Side-chain requirements of a minibinder against a DUF1569 protein

The surface covered by the binder on its target, a DUF1569 domain-containing protein from Cytophagia, comprises a helix with exposed aromatic side chains, neighbouring loops and a cluster of histidines. No assay stands behind this account: all structures and effects on binding are predicted by a model.

Target sequence: MEQIVKQLEELSTYISESDKQNVSVSNANIGWQIDHSLRVMNQIIAALIRSNSDEYKPKFNWRKAYVFLTKRIPRGKVNAPKGILPTEEITESSLHSAIELAKENILLLGNCNPNHFFVHPFFGQVNVRETYVFIEVHTEHHLKIIRDICK

Starting binder sequence: DDFFDEEEFDDEYFEAMEKMDESFESFTEEFKEKGTLSYKDFYEAFKNKPTLKKFLKFLKAIYDAFIESLKKQ

Co-folded model of the target and the binder:
């Protein structure tokens, strides 16, 4: 939780540099990196809050076990899905609003029943504690990209 | 929803994941037949997969979680 708040604060410091890009690091500019991080965070928390905690019945998933033990998502040359590129609706105003929404959603996540969950295509059901780990790992991945763009 | 970032995984990683799925399916069947699965046999199945070298570092923790899940079924 505290780490994610620090990550949100750092993302906010880069909003004024949203138009920067470095194609040797990423095909997407800093604005996209921030927007994507916040969109993922806000969408999975919304899905988790809407879940019925009585339906939380996870099956063993070695991918989830591996990622959560290592706390790593490898940065690689993967063919990006359509939509990795910046969208036309990314503005400094929209990024600031998304940051404030993310701060609110992180607080809501902390008040959920621990067995609320979202469904990940590769991990299956991901509960509240696991969602904190996922958000931290995913956001840090994009922060590393942003820092590299700025070097 | 785009909350899985596929750009973070390469083809070699996905191939290793598929092989791992097959291995865990096989171990699940063995556990159902014999009622047990030794860590030694589990380790031997994965020790020579260099693509997953970091996975081996955590293999005991993954084994323990796997066995616990099988006992709950």
């Amino acid at each position: 939780m505290e780490q994610i708040v620090k990550q949100l604060e750092e993302l906010s410091t880069y909003i004024s540099e949203s138009d920067k890009q470095n194609v040797s690091v990423s095909n997407a500019n800093i604005g996209w990196q921030i927007d994507h991080s916040l969109r993922v965070m806000n969408q999975i928390i919304a899905a988790l809050i809407r879940s019925n905690s009585d339906e939380y019945k996870p099956k063993f998933n070695w991918r989830k076990a591996y990622v959560f033990l290592t706390k790593r998502i490898p940065r690689g040359k993967v063919n990006a899905p359509k939509g990795i590129l910046p969208t036309e609706e990314i503005t400094e105003s929209s990024l600031h609003s998304a940051i404030e929404l993310a701060k609110e959603n992180i607080l809501l996540l902390g008040n959920c029943n621990p067995n609320h969950f979202f469904v990940h295509p590769f991990f299956g059901q991901v509960n509240v504690r696991e969602t904190y780990v996922f958000i931290e790992v995913h956001t840090e991945h994009h922060l590393k990209i942003i820092r590299d763009i700025c070097k | 929803d785009d909350f899985f970032d596929e750009e973070e995984f390469d083809d070699e990683y996905f191939e290793a994941m598929e092989k791992m799925d097959e291995s865990f399916e096989s171990f699940t069947e063995e556990f159902k037949e014999k009622g047990t699965l030794s860590y030694k046999d589990f380790y031997e199945a994965f020790k020579n997969k260099p693509t997953l070298k970091k996975f081996l570092k955590f293999l005991k923790a993954i084994y323990d979680a796997f066995i616990e899940s099988l006992k709950k079924q």

The 73-residue minibinder lays its acidic N-terminal loop across target His36, His141, His142 and the Phe118 to Phe122 segment. Its first and third helices meet the target between Phe60 and Thr70. Every swap is made in the binder, and each variant is compared with the reference, the best design so far.

1. The variant carries Phe58Tyr and Ile62Arg in helix 3; predicted affinity decreases relative to the reference. In the starting design these positions rest against target Thr70 and Leu69, respectively. The variant cannot be placed reliably on the target. A charge beside that leucine is plausibly unfavourable, but its effect cannot be separated from that of the new hydroxyl.

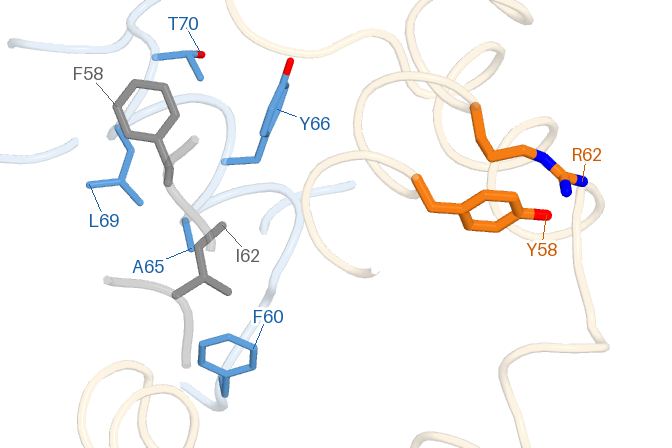
Ile62Arg and Phe58Tyr laid onto the earlier pose, with old side chains in gray, new ones in orange and target Phe60, Ala65, Tyr66, Leu69 and Thr70 in blue. Here and below, any dashes link polar atoms that lie close in one sampled model; the text follows the consensus of the predictions, so the two can differ.

2. The variant with Asp2Glu, Phe58Tyr and Phe66Trp is expected to show weaker binding than the reference. In the binder loop, Glu2 grazes target Gln43, where the aspartate had no steady partner. Binder Tyr58 keeps target Thr70 and adds Tyr66, while binder Trp66 stays on target Phe60. These retained and added contacts do not explain the decline.

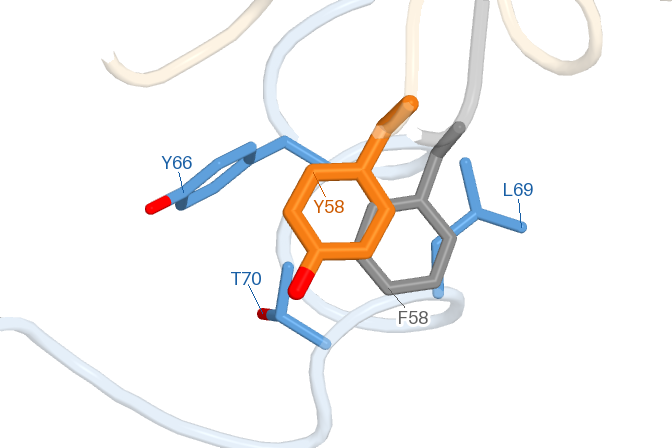
Phe58Tyr beside target Tyr66, Leu69 and Thr70.

3. The Ile62Leu variant is predicted to bind far less avidly than the reference. The isoleucine lies against target Leu69, whereas its isomer yields no dependable pose. Since size and hydrophobicity hardly change, side-chain shape may matter here, although the contacts cannot account for so large a loss.

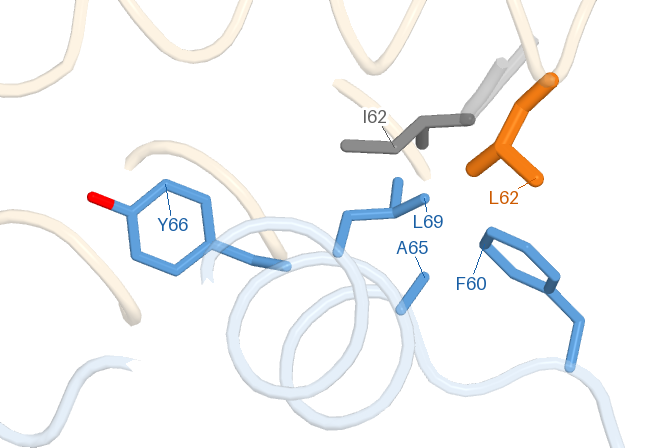
Ile62Leu laid onto the earlier pose, near target Phe60, Ala65, Tyr66 and Leu69.

4. If Phe55Glu is made, the binder is predicted to bind better. The helix 3 phenylalanine lies against target Trp62 and Tyr66; the glutamate keeps Tyr66, reaches Thr70 and forms a salt bridge with Arg72. The pose shifts, bringing binder Tyr13 onto target Pro74 and Arg75, with a hydrogen bond to the proline backbone. Charge pairing probably favours this seating. The variant becomes the reference.

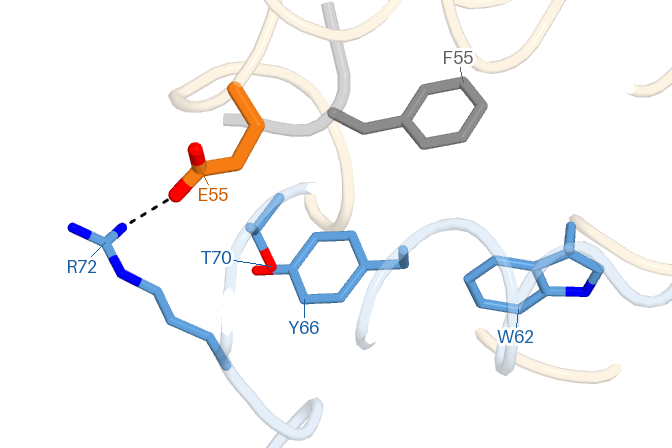
Phe55Glu among target Trp62, Tyr66, Thr70 and Arg72.

5. Should Phe24Met be adopted, the target is expected to be held more weakly. Either side chain in helix 1 meets target Phe60 and Trp62. Elsewhere, binder Tyr13 loses its hydrogen bond to target Pro74 and its contact with Arg75, and binder Thr51 leaves target Trp62. The cost in this setting may therefore be indirect.

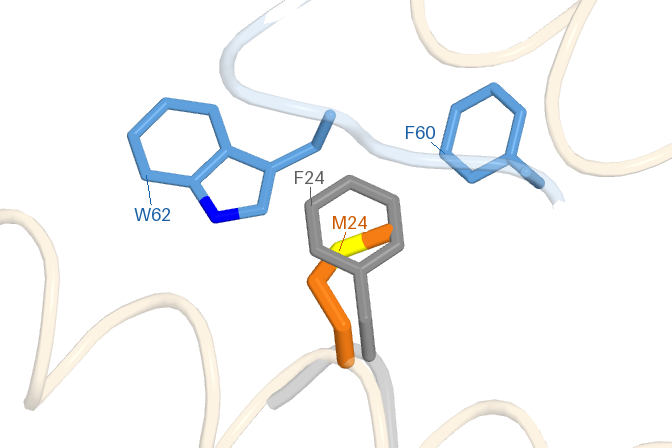
Phe24Met beside target Phe60 and Trp62.

6. The variant carries Asp5Gly, Glu8Asp and Tyr13Phe; predicted affinity increases relative to the reference. In a shifted pose, hydrogen bonds to target His36 and His142 pass from loop position 5 to binder Asp8, which also bonds to target His138 and gives up the glutamate's links to Arg75 and His141. In helix 1, Phe13 lacks the hydroxyl for hydrogen bonding but nestles against target Tyr66, Val67 and Pro74. Binder Phe4 gains a backbone hydrogen bond to target His120. Flexible glycine may help the shorter acid settle among the histidines, though no swap is isolated. All three are carried forward.

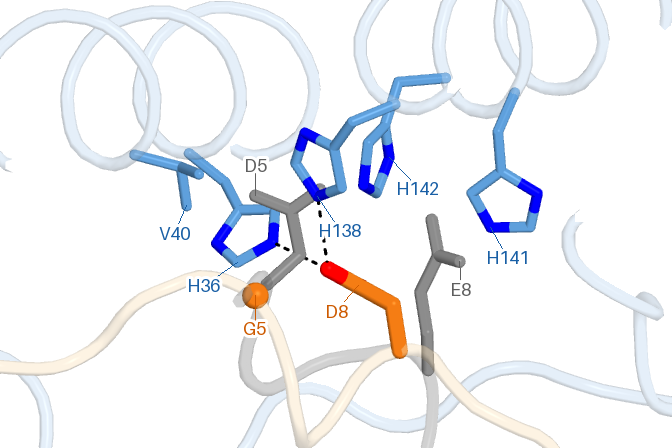
Glu8Asp and Asp5Gly near target His36, His138, His141 and His142, with the old binder laid onto the new pose.

7. The variant with Glu6Arg and Phe9Arg is expected to show much weaker binding than the reference. Loop position 6 leaves target Phe122 and only brushes Ser26, while position 9 loses target Ile73, Phe122 and Phe123. The pose moves, and binder Phe4 loses its backbone hydrogen bond. Arginines seem poorly suited to this largely nonpolar patch.

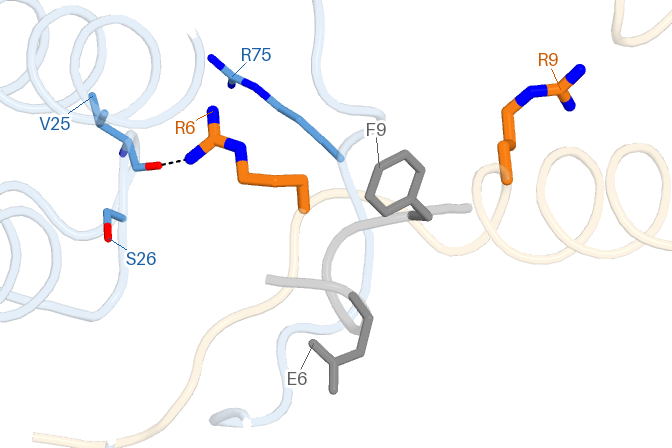
Phe9Arg and Glu6Arg near target Val25, Ser26 and Arg75, with the old binder laid onto the new pose.

8. The variant with Phe3Asp, Glu7Asp and Phe58Leu is predicted to bind far less avidly than the reference. Binder Asp3 hydrogen-bonds to target His36 and Gln43, which the phenylalanine merely skims. Binder Asp7 retains target Lys82, and binder Leu58 retains target Leu69 and Thr70. However, binder Phe46 and Leu52 lose contacts with target Tyr66, and Phe46 also with Trp62, suggesting a loosening that the new bonds cannot repay.

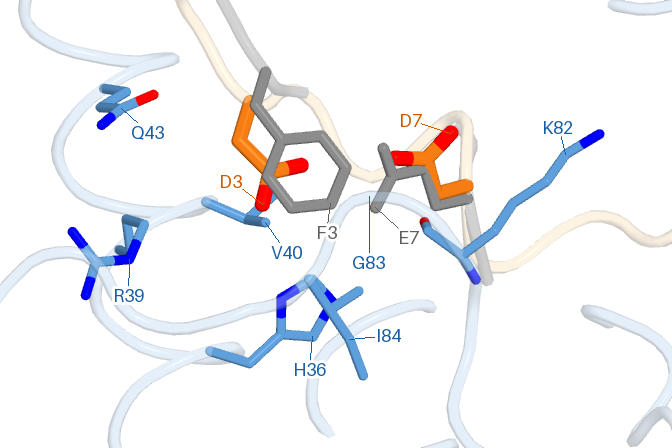
Phe3Asp and Glu7Asp near target His36, Gln43 and Lys82.

9. If Phe58Lys and Ala65Leu are made, the binder is predicted to bind much worse. In helix 3, Lys58 still lies along target Leu69 and Thr70, but Leu65 only grazes target Phe60, against which the alanine sat closely. Binder Phe46 and Leu52 again lose their hold. Either the missing ring or the added bulk could disturb the seating of the helices.

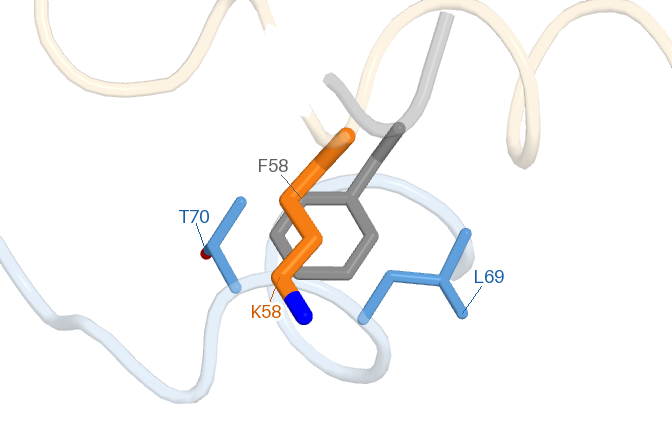
Phe58Lys beside target Leu69 and Thr70.

10. Should Phe4Trp, Asp21Ser and Phe46Ile be adopted, the target is expected to be held far more weakly. Binder Phe4 fits among target Gln43, Ile44, Phe118, Val119 and His120; tryptophan, perhaps too large, keeps only His120. In helix 1, Ser21 hydrogen-bonds to target Trp62 and Arg63 but forfeits the salt bridge to the latter. In helix 2, Ile46 loses target Trp62 and Tyr66. Each loss may contribute.

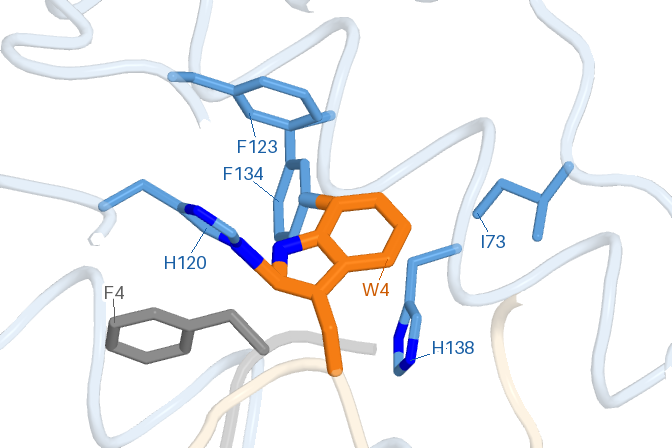
Phe4Trp near target His120, Phe123 and Phe134, with the old binder laid onto the new pose.

11. The variant carries Gly5Gln and Asp21Tyr; predicted affinity falls steeply relative to the reference. No trustworthy pose emerges. Glutamine might crowd the loop where glycine passes target Val40 and His138, and tyrosine cannot reproduce the aspartate's salt bridge with target Arg63.

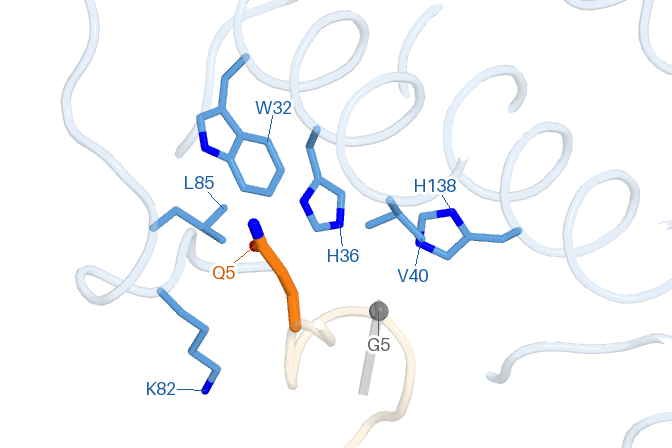
Gly5Gln laid onto the earlier pose, near target His36, Val40 and His138.

12. The variant with Met17Leu, Asp21Lys and Phe24Tyr is expected to show much weaker binding than the reference. The original helix 1 residues together cover target Phe60, Trp62 and Arg63, and the variant's placement is uncertain. Repulsion between the new lysine and that arginine is a reasonable, though unisolated, cause.

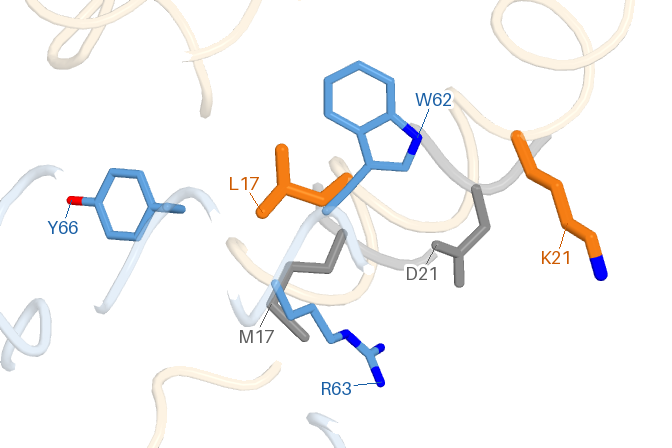
Met17Leu and Asp21Lys with target Trp62, Arg63 and Tyr66.

13. The variant with Asp8Thr, Ala61Val and Phe66Asn is predicted to bind far less avidly than the reference. With no reliable pose, only the old contacts offer guidance. Threonine removes the carboxylate facing the target histidines, and asparagine removes the ring against target Phe60; both are plausible costs. Valine enlarges a helix 3 residue that scarcely reaches target Leu69.

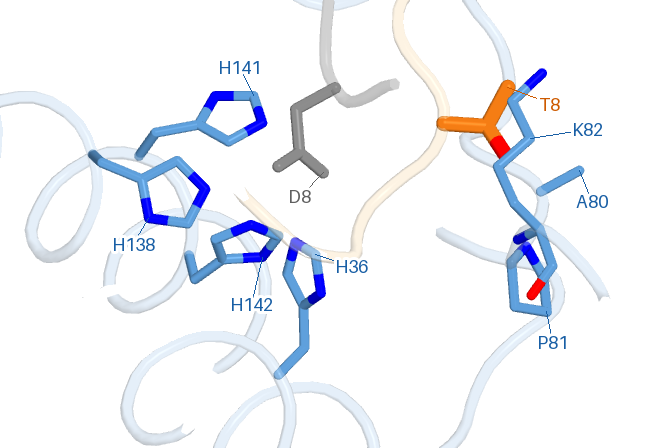
Asp8Thr laid onto the earlier pose, near target His36, His138, His141 and His142.

14. If Phe14Ile, Phe24Met and Lys40Glu are made, the binder is predicted to bind better. In helix 1, Ile14 keeps target Phe122, and Met24 keeps target Trp62 while releasing Phe60. Position 40 in helix 2 has no steady partner before or after. Binder Leu52 gains target Trp62, and binder Glu55 gains a backbone hydrogen bond to target Tyr66. Because Phe24Met alone was unfavourable earlier, its companions or the altered background probably make the difference. This variant becomes the reference.

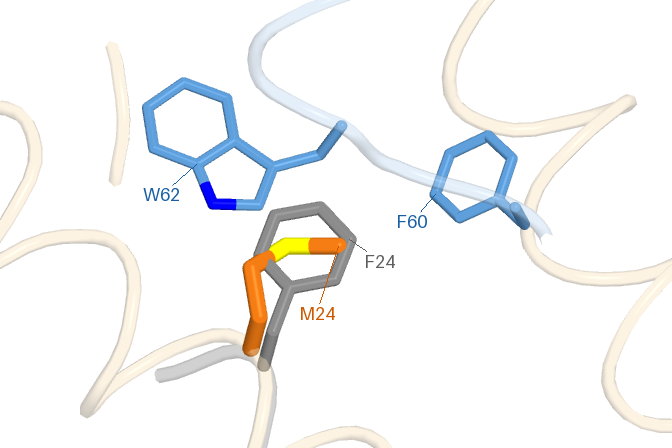
Phe24Met with target Phe60 and Trp62.

15. Should Asp21Glu and Met24Phe be adopted, the target is expected to be held far more weakly. Binder Phe24 regains target Phe60, while binder Glu21 keeps the salt bridge to target Arg63 but loses the hydrogen bond to Trp62. Binder Asp10 and Phe13 also lose target Gly76 and Val67, respectively. The length of the acid may matter as well as its charge, although the two swaps are confounded.

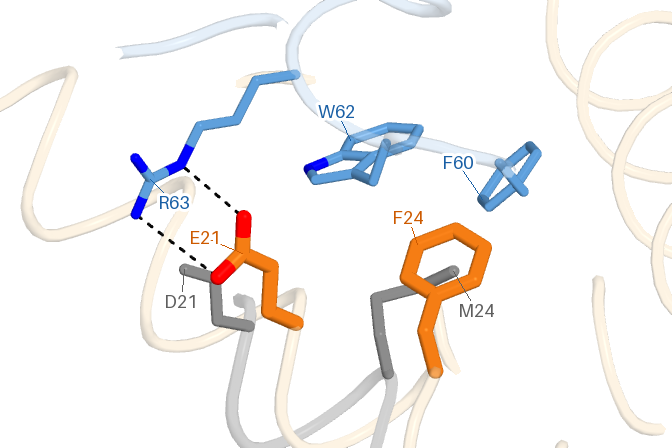
Asp21Glu and Met24Phe beside target Phe60, Trp62 and Arg63.

16. The variant carries Glu6Leu and Ile62Phe; predicted affinity increases relative to the reference. In the loop, Leu6 adds target His120 to the existing contacts with Pro121 and Phe122. In helix 3, Phe62 adds target Trp62 to Ala65, Tyr66 and Leu69. Binder Phe9 exchanges target Phe122 and Phe123 for Pro74 and Phe134. Fuller coverage of nonpolar surface is a likely explanation, and both swaps are carried forward.

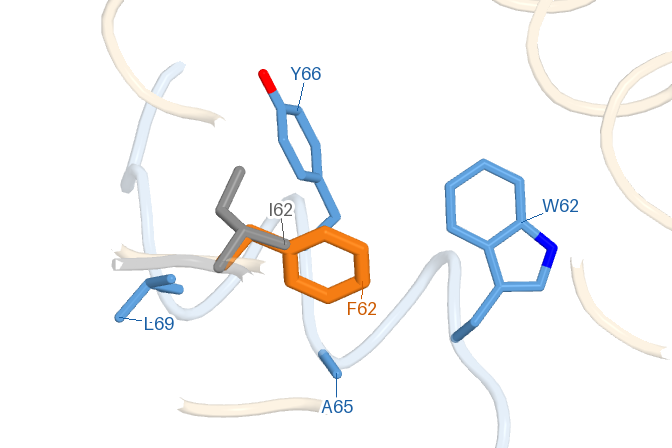
Ile62Phe among target Trp62, Ala65, Tyr66 and Leu69, with the old binder laid onto the new pose.

17. The variant with Leu6Ile, Phe13Val and Met24Trp is expected to show much weaker binding than the reference. It has no well-defined pose. The swaps reshape the side chain against target His120 to Phe122, remove the ring against Tyr66 and Pro74, and add bulk beside Trp62; any could spoil the fit.

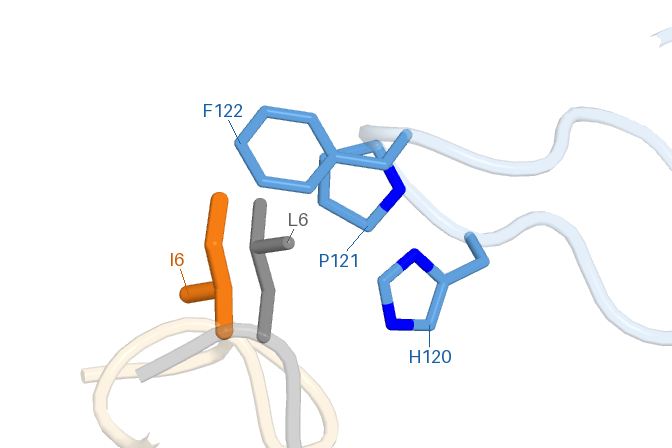
Leu6Ile beside target His120, Pro121 and Phe122.

18. The variant with Phe58Asp and Ser69Gln is predicted to bind less avidly than the reference. In helix 3, Gln69 preserves the contact with target Phe60, whereas Asp58 loses target Thr70 and Arg72 and forms no salt bridge. Lost ring packing is the more evident cause, and a nearby arginine does not guarantee an acid a partner.

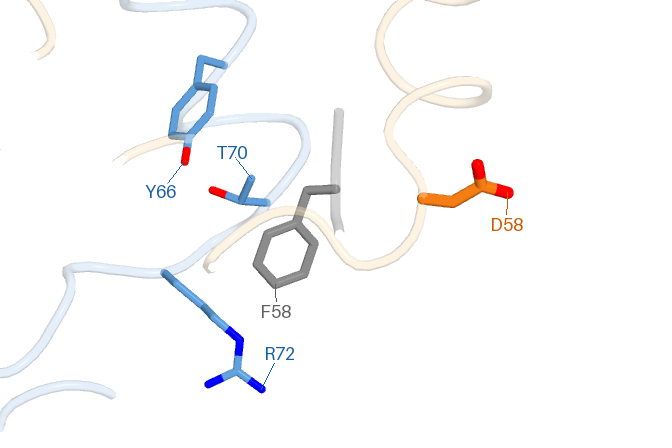
Phe58Asp near target Tyr66, Thr70 and Arg72.

19. If Glu7Trp is made, the binder is predicted to bind much worse. This loop position keeps target Ile84 but trades His36 for Lys82. Binder Phe9 loses target Phe134, and binder Glu18 loses target Phe122, suggesting that the bulky indole disturbs packing beyond its own site.

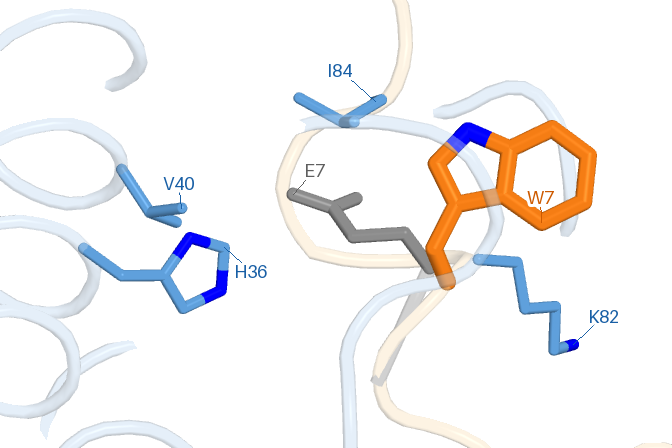
Glu7Trp near target His36, Val40, Lys82 and Ile84.

The best design overall is variant 16, predicted to bind far better than the start. It combines Asp5Gly, Glu6Leu, Glu8Asp, Tyr13Phe, Phe14Ile, Phe24Met, Lys40Glu, Phe55Glu and Ile62Phe.

Final binder sequence: DDFFGLEDFDDEFIEAMEKMDESMESFTEEFKEKGTLSYEDFYEAFKNKPTLKKELKFLKAFYDAFIESLKKQ

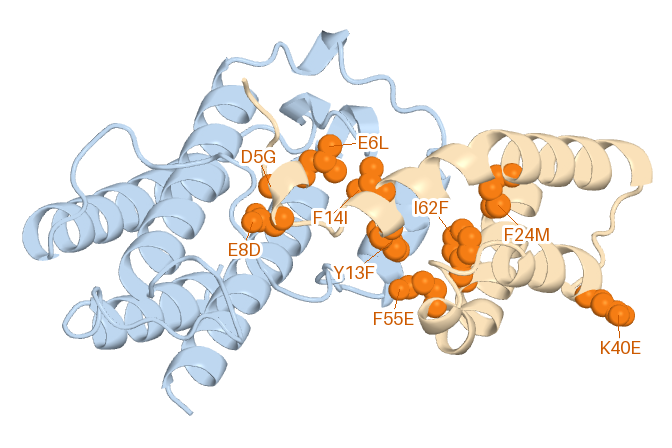
The final complex, with the target in pale blue, the binder in pale orange and side chains that differ from the start as orange spheres.

In the binder loop, the predictions favour nonpolar anchors around a short acid: Phe4 against target Ile44 and Phe118 to His120, Leu6 against target Pro121 and Phe122, Phe9 against target Ile73 and Phe134, and Asp8 bonded to target His36, His138 and His142. Gly5 and Glu7 complete this stretch of the binder.

On the helices, they favour a hydrophobic enclosure of target Trp62 and Tyr66 by binder Phe13, Met17, Met20, Met24, Phe46 and Phe62, with binder rings at 58 and 66 covering target Thr70 and Phe60. Binder Asp21 and Glu55 supply acids for target Arg63 and Arg72, respectively.

The predictions disfavour tryptophan at binder position 7 and leucine at 62, each tested alone. Less certainly, because the swaps came in groups, they disfavour positive charges at 6, 9, 21, 58 and 62, larger residues at 4 and 5, any tested replacement of Asp21, and loss of the rings at 13, 46, 58 and 66.